Substitutions in a nanobody designed against UPF0235 protein AJ81_00340

The target is the Thermotogaceae UPF0235 protein AJ81_00340, or possibly one domain of it.

Target sequence: MARVRIKVNPGARHESIEVMGDGTIKVGVTAPAVEGKANDAVCELLAKRLSLRKSDVKIVAGKTSKLKQMELPLSLEEIYRRLNRPPESRVVK

Starting nanobody, numbered sequentially along the chain: QVQLVESGGGLVQPGGSLRLSCAASGFTISSYAMTWVRQAPGKGPEWIAVILITGFPLRTDSTKGRFTISRDNAKNTLYLQMTSLKPEDTALYYCAKFGDSLNTIDYRGPGTQVTVSS

The two are predicted to dock like this:
């Protein structure tokens, strides 16, 4: 089990997941910033992206805040590996 | 001006060890996630390791724990310690600076060649 920091952007036009340099996972969901709906959408999106059951994805702190902690049945390395792929976007200028 | 300059590559026998260095200038390396990437001839780039702003290391399964990323903030330098080297580790190794997220590489160095052969 590992804990990760999540920053939620509710009401976004598109779903998104982005790992920040400090390890925070920014999650955009289309669900509105109405208690419960955005949280449910975040859990569902992360479960799908991490190939986990939704019941395995739990918000353990910050349920009423955009900044949350989530507990997952994976190591931190495995979480970040499943969320990312090698970057190829730019060469040093 | 951001610069990344790798060194420490060379020819090494199987089972050997190397320590790669990446000297950074123009930015503070502890303020960004950093990575080592390798590219062998005819293959796409491959993740080796990432170090987050917090210092937490992420490693790839393909090296099976033989490679360790680290940094020395006082020297503004990133390292890759390689052990138990194999011929399949032969590649150009370069360091890179992420932007604010791990989705974007802002800068990479020219790389240093590692060749593992008898």
């Amino acid at each position: 089990m590992a804990r990760v920091r999540i920053k939620v952007n509710p009401g976004a036009r598109h779903e998104s997941i982005e790992v920040m340099g400090d390890g925070t996972i920014k999650v955009g969901v289309t669900a509105p910033a109405v208690e419960g709906k955005a949280n449910d959408a975040v859990c569902e999106l992360l479960a799908k992206r991490l190939s986990l059951r939704k019941s395995d994805v739990k918000i353990v702190a910050g349920k009423t805040s955009k900044l949350k902690q989530m507990e997952l049945p994976l190591s931190l390395e495995e979480i970040y590996r499943r969320l990312n792929r090698p970057p190829e976007s730019r060469v040093v200028k | 001006q951001v610069q990344l300059v790798e060194s420490g590559g060379g020819l090494v026998q199987p089972g050997g060890s190397l320590r790669l260095s990446c000297a950074a200038s123009g930015f503070t390396i502890s303020s960004y996630a950093m990575t080592w990437v390798r590219q062998a001839p005819g293959k796409g780039p491959e993740w080796i390791a990432v170090i987050l702003i917090t210092g937490f290391p992420l490693r790839t399964d393909s090296t099976k724990g033989r490679f360790t990323i680290s940094r020395d903030n006082a020297k503004n330098t990133l390292y890759l310690q390689m052990t138990s080297l194999k011929p399949e580790d032969t590649a150009l190794y370069y360091c890179a600076k992420f932007g604010d997220s791990l989705n974007t590489i802002d800068y990479r160095g020219p790389g240093t060649q590692v060749t593992v052969s008898s």

All structures and binding effects described here are predicted by computation rather than measured in a laboratory.

The first mutant combines F56M in the nanobody's CDR2 with S101H in CDR3. F56 rests against target L76 and E77, while S101 hydrogen-bonds to target E18 and touches M20. The pair is computed to be strongly unfavorable, so the starting nanobody remains the working design. H101 keeps the serine's contacts, but M56 reaches only L76, and binder F98 leaves target P87. Losing the aromatic ring against the target helix may contribute.

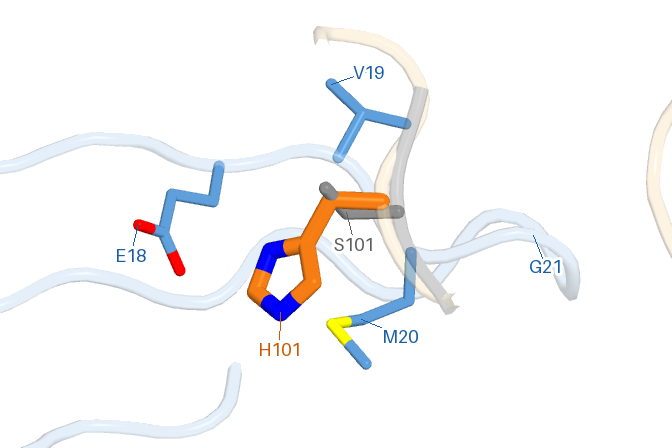
S101H beside target E18, V19, M20 and G21, with the old side chain gray, the new one orange and target residues blue. Here and below, any dashes link polar atoms that lie close in one sampled model; some don't hold up in repeat predictions, and the text doesn't count them.

P57S and R59T alter CDR2, where P57 grazes target E77 and R59 holds it through a salt bridge and a backbone hydrogen bond. The mutant is predicted to stabilize the complex and becomes the working design. S57 has no lasting contact, T59 only brushes target E77 and R81, and binder F98 leaves target P87. These contacts do not explain the gain, though removing proline may relax the backbone.

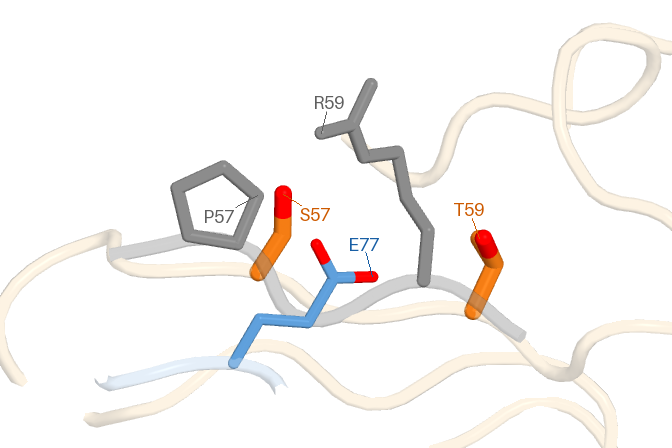
R59T and P57S with target E77.

L102W and Y107W place tryptophans in CDR3. L102 shares a backbone hydrogen bond with target V19 and contacts V19 and N84, while Y107 has no steady partner. Together the substitutions are predicted to destabilize the complex greatly. W102 keeps those interactions and adds target Y80, and W107 meets target V92. The extra contact may come at the cost of crowding.

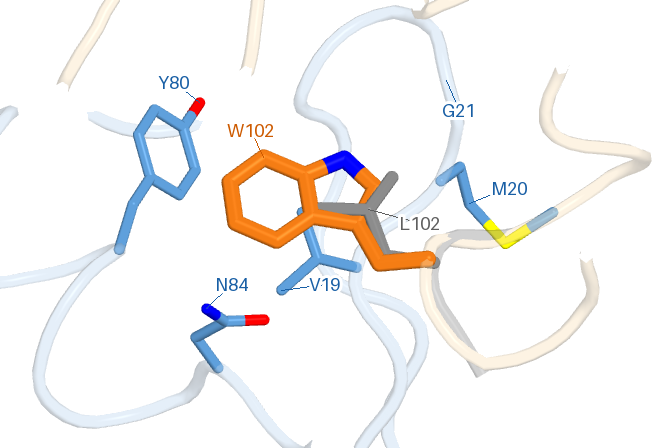
L102W among target V19, M20, G21, Y80 and N84.

The next mutant carries L52T and D100M. L52 in CDR2 lies against target Y80, and D100 in CDR3 bonds backbone to backbone with target G21. The computed effect is highly unfavorable. No reliable binding arrangement emerges, so contacts cannot show which substitution is responsible.

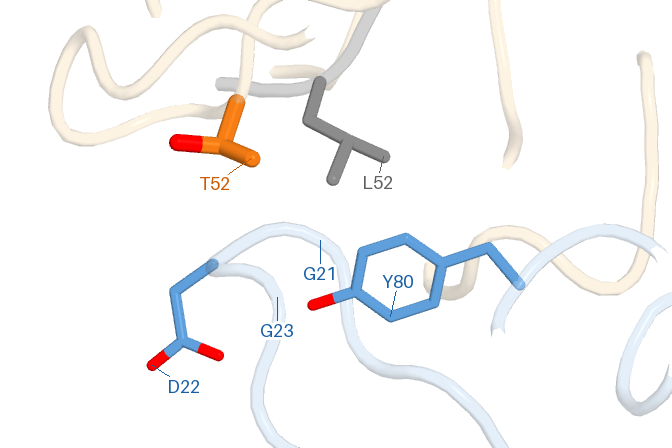
L52T with target G21, D22, G23 and Y80.

L52N and D100H replace the same partners of target Y80 and G21. A large destabilization is again predicted. H100 preserves the backbone bond, but N52 leaves Y80 and merely skims the target's G21–G23 segment, while binder L102 loses target N84. A polar amide is probably a poor replacement for leucine against the aromatic ring.

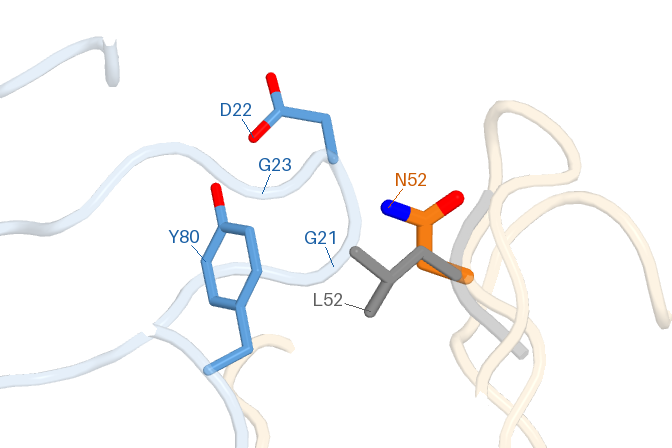
L52N with target G21, D22, G23 and Y80.

L52T is next paired with Y107W, changing the leucine on target Y80 and a tyrosine without steady contact. This mutant is computed to be strongly unfavorable. Its placement on the target is uncertain, as with the earlier L52T mutant, which casts suspicion on their shared substitution.

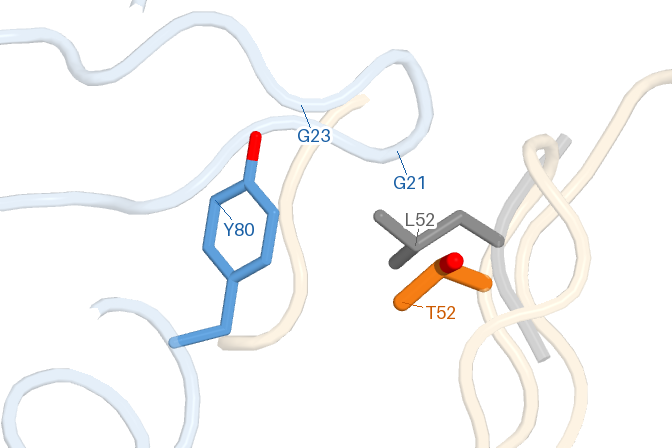
L52T near target G21, G23 and Y80.

I53A and S101T follow. I53 in CDR2 covers target G21 and D22 and bonds to the G21 backbone, while S101 lies against target E18 and M20. The combination is predicted to destabilize the complex. A53 retains only the backbone bond, although binder T54 now meets D22 and T101 adds target V19. Alanine may be too small to cover the target loop.

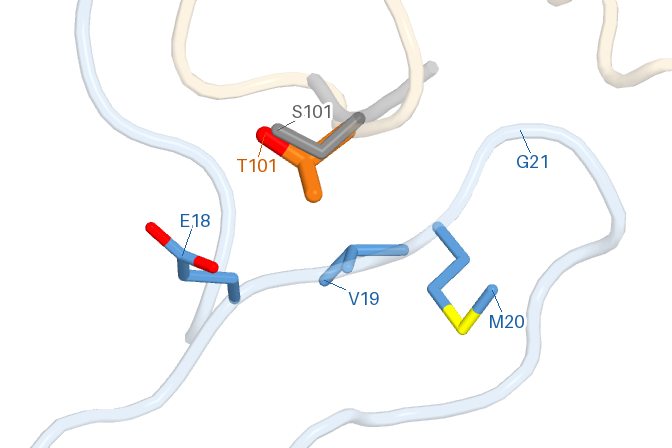
S101T alongside target E18, V19, M20 and G21.

V50T changes a CDR2 residue in faint contact with target N84, and S101K changes the neighbor of target E18 and M20. The computed result is unfavorable. K101 keeps both neighbors and forms a salt bridge with E18, binder L102 gains target M20 and G21, and T50 has no lasting contact. The cost of partly burying polar groups may outweigh the new charge pair.

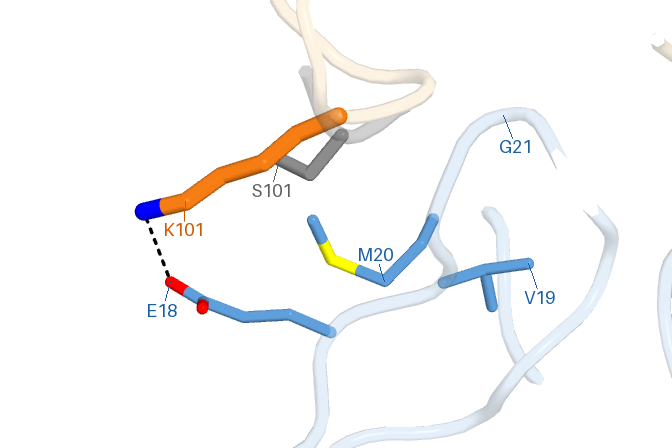
S101K alongside target E18, V19, M20 and G21.

T54E in CDR2 and I105M in CDR3 replace residues that only graze target D22 and V92, respectively. Destabilization is predicted. E54 brushes target R5, M105 settles against target P87 and V91, and binder R108 also reaches V91. The added contacts leave the loss unexplained.

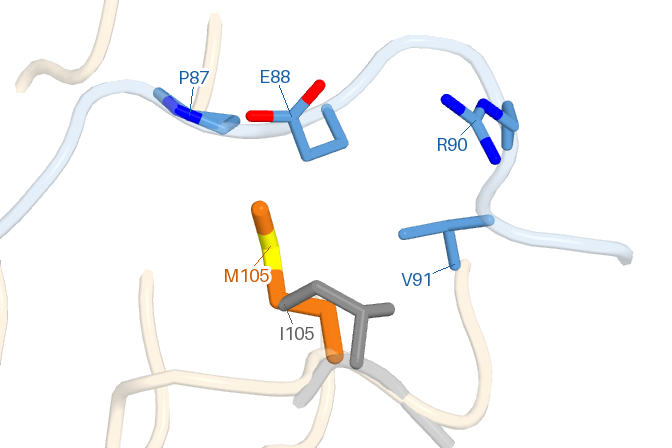
I105M with target P87, E88, R90 and V91.

Another mutant joins I53A to I105V, shortening the isoleucines on target G21 and D22 and near target V92. It is computed to be unfavorable. V105 sits more firmly on V92 and binder T54 picks up D22, but A53 again keeps only its backbone bond. Both I53A mutants thus suggest that side-chain bulk matters here.

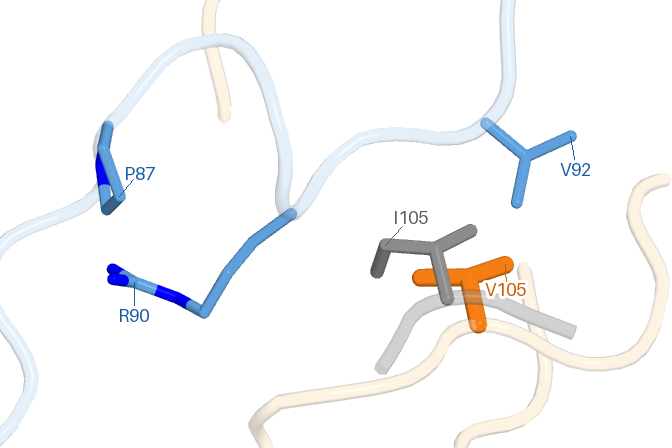
I105V with target P87, R90 and V92.

L102H and Y107R replace the leucine on target V19 and N84 and the unengaged tyrosine. The complex is predicted to be much less stable. The nanobody shifts, with H102 lying along target M20–D22 and bonding to the backbone of G21 instead of V19, while R107 skims target V92. Binder D100 loses its G21 bond, and binder L58 leaves target E77. A ring at 102 may disturb how CDR3 fits against the target strand.

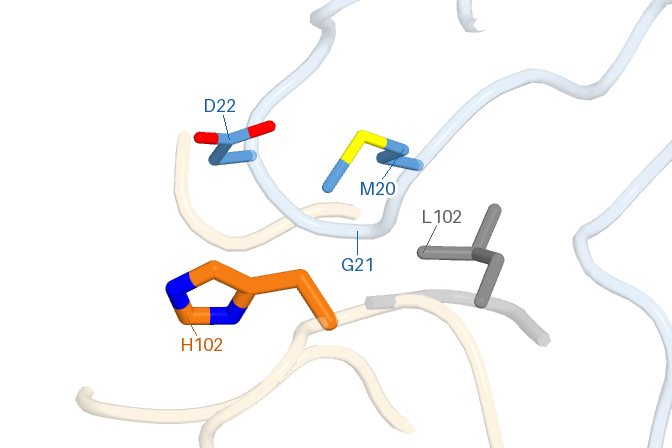
L102H with target M20, G21 and D22, the earlier nanobody superimposed on the new pose.

S57V and L58V change adjacent CDR2 residues. S57 has no steady partner, whereas L58 contacts target E77 and Y80. This mutant is computed to be strongly favorable and becomes the working design. V58 keeps both contacts and adds target R81, and V57 brushes E77. Binder T59 gains a backbone hydrogen bond to E77, and framework P45 and W47 reach target P87 and R81, respectively, although W47 loses target P86 and binder L102 loses target N84. The compact, β-branched valines may seat this segment closer to the helix, but their separate contributions are unknown.

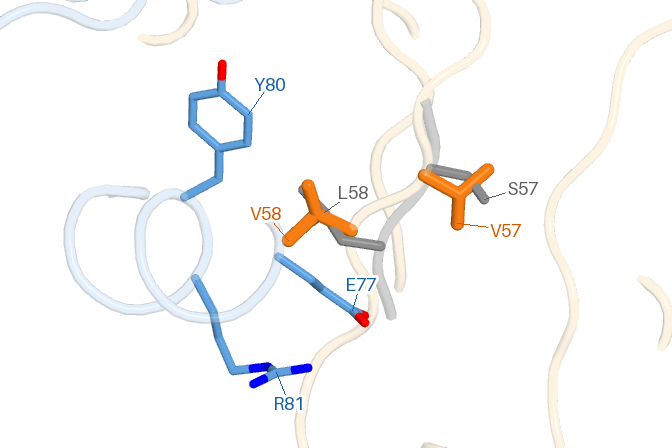
L58V and S57V with target E77, Y80 and R81.

On this background, L52D and Y107L replace the partner of target Y80 and a tyrosine now grazing target K93. The pair is predicted to destabilize the complex severely. No dependable bound structure results. Placing a charge where leucine met the aromatic ring is a plausible cause, consistent with the other polar replacements at 52.

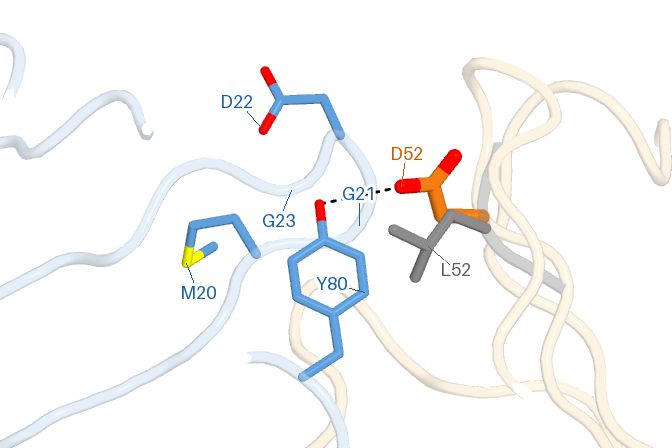
L52D with target M20, G21, D22, G23 and Y80.

D106V and Y107W alter the end of CDR3, where D106 shares a backbone hydrogen bond with target K93 and Y107 lightly touches it. Predicted stability is essentially unchanged, and the working design is kept. Both new residues only brush target V92, suggesting that the K93 bond is dispensable.

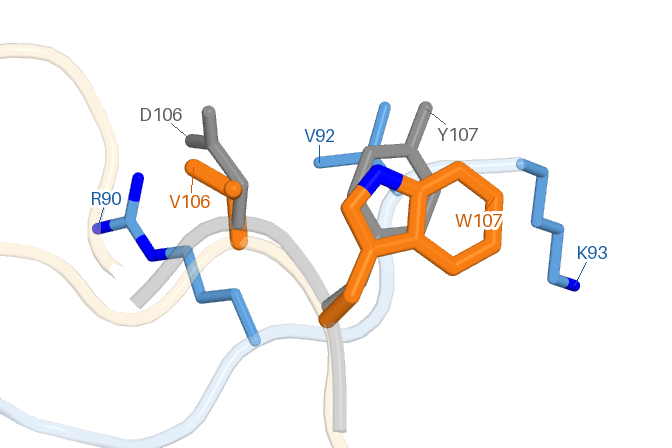
D106V and Y107W near target R90, V92 and K93.

The next mutant pairs F56V with I105S. In the working design, F56 lies across target L76, E77 and Y80, while I105 makes only light contact with target P87 and V92. The combination is computed to be highly unfavorable. The nanobody cannot be placed reliably on the target, so its new contacts are unknown. As with F56M, losing the aromatic ring against the helix is a plausible cause, although the polar serine at 105 may also contribute.

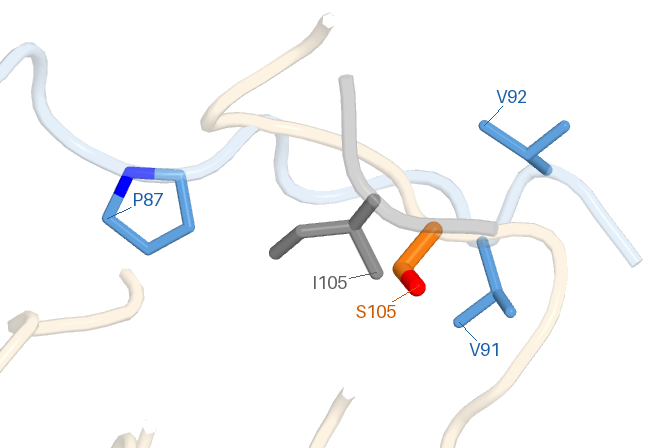
I105S with target P87, V91 and V92, the mutant superimposed on the working design's pose.

T59E and L102I come next. T59 makes backbone hydrogen bonds with target E77 and R81, and L102 both touches and bonds to target V19. The mutant is computed to be unfavorable. I102 keeps its interactions and adds target N84, while E59 loses the R81 bond and brings its negative charge close to E77. Binder K64 gains a salt bridge to E77, and binder S101 loses its bond to target E18. Repulsion at 59 is a likely contributor.

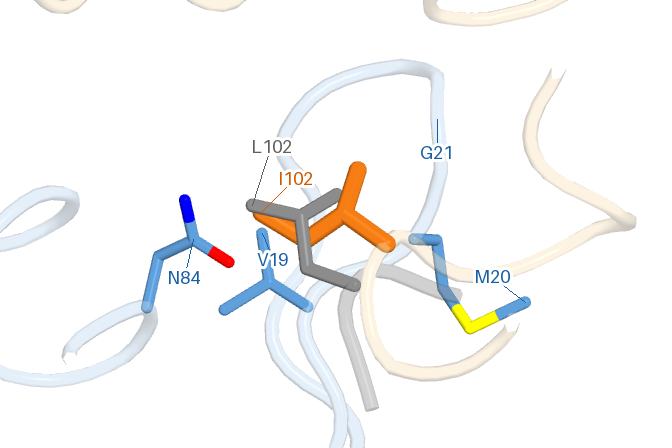
L102I among target V19, M20, G21 and N84.

D100Y, at the backbone partner of target G21, is combined with Y107W beside target K93. The computed effect is about neutral, and neither is retained. Y100 preserves the bond, W107 grazes target V92, and binder S101 loses a hydrogen bond to target E18. Position 100 may tolerate the change because it interacts through its main chain, which would point to position 52 as the source of the earlier losses with D100M and D100H.

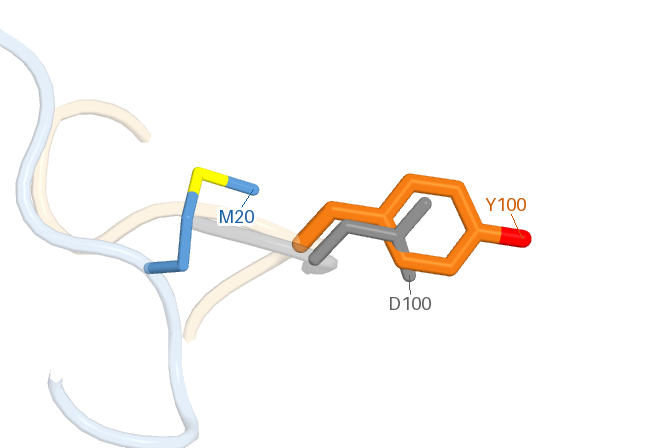
D100Y beside target M20.

T59R returns arginine to the position bonded to target E77 and R81, and D106S replaces the backbone partner of target K93. The pair is predicted to stabilize the complex and is carried forward. R59 keeps both backbone bonds and adds a salt bridge to E77, while S106 has no lasting contact. Framework D61 presses against target R81 but also nears the like-charged target E78. Charge pairing at 59 plausibly helps. If so, the earlier gain on removing this arginine may have come from the accompanying P57S.

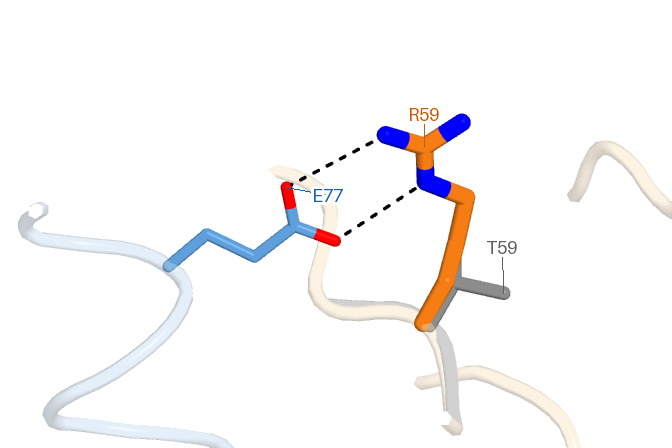
T59R with target E77.

The best design overall carries P57V, L58V and D106S, and is computed to be far more favorable than the start, with a confidently modelled interface.

Final sequence: QVQLVESGGGLVQPGGSLRLSCAASGFTISSYAMTWVRQAPGKGPEWIAVILITGFVVRTDSTKGRFTISRDNAKNTLYLQMTSLKPEDTALYYCAKFGDSLNTISYRGPGTQVTVSS

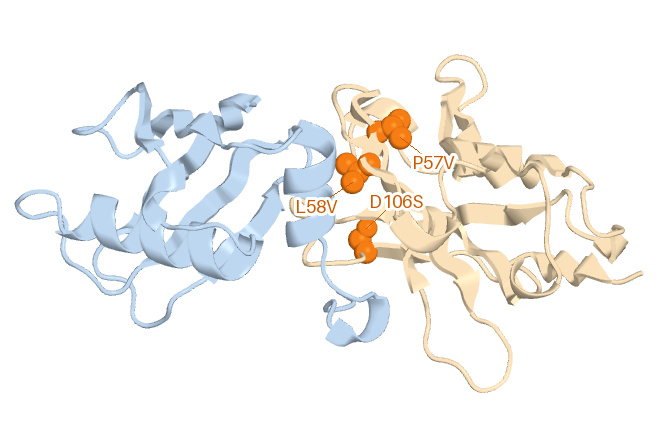
The whole final complex, with the target pale blue, the nanobody pale orange and side chains that differ from the start as orange spheres.

The predictions favor a binder that fits CDR2 closely against the target's L76–R81 helix. This means leucine at 52 against target Y80, an aromatic F56 across target L76, E77 and Y80, compact valines at 57 and 58, and complementary charges, with binder R59 facing target E77 and binder D61 facing target R81. A bulky aliphatic I53 covers the target's G21–D22 loop, and framework V37, P45 and W47 surround target P87.

In CDR3, the predictions favor backbone bonds from positions 100 and 102 to target G21 and V19, with a small serine at 101 and leucine at 102. Binder F98 and residues 103–105 meet the target's C-terminal tail in the final model, while 100, 106 and 107 appear to tolerate some side-chain changes. Since substitutions are always made in pairs, the cautions are inferences: avoid polar residues at 52, trimming 53, removing the ring at 56, an acid at 59, larger residues at 101 and rings at 102. Added contacts alone do not reliably improve predicted binding.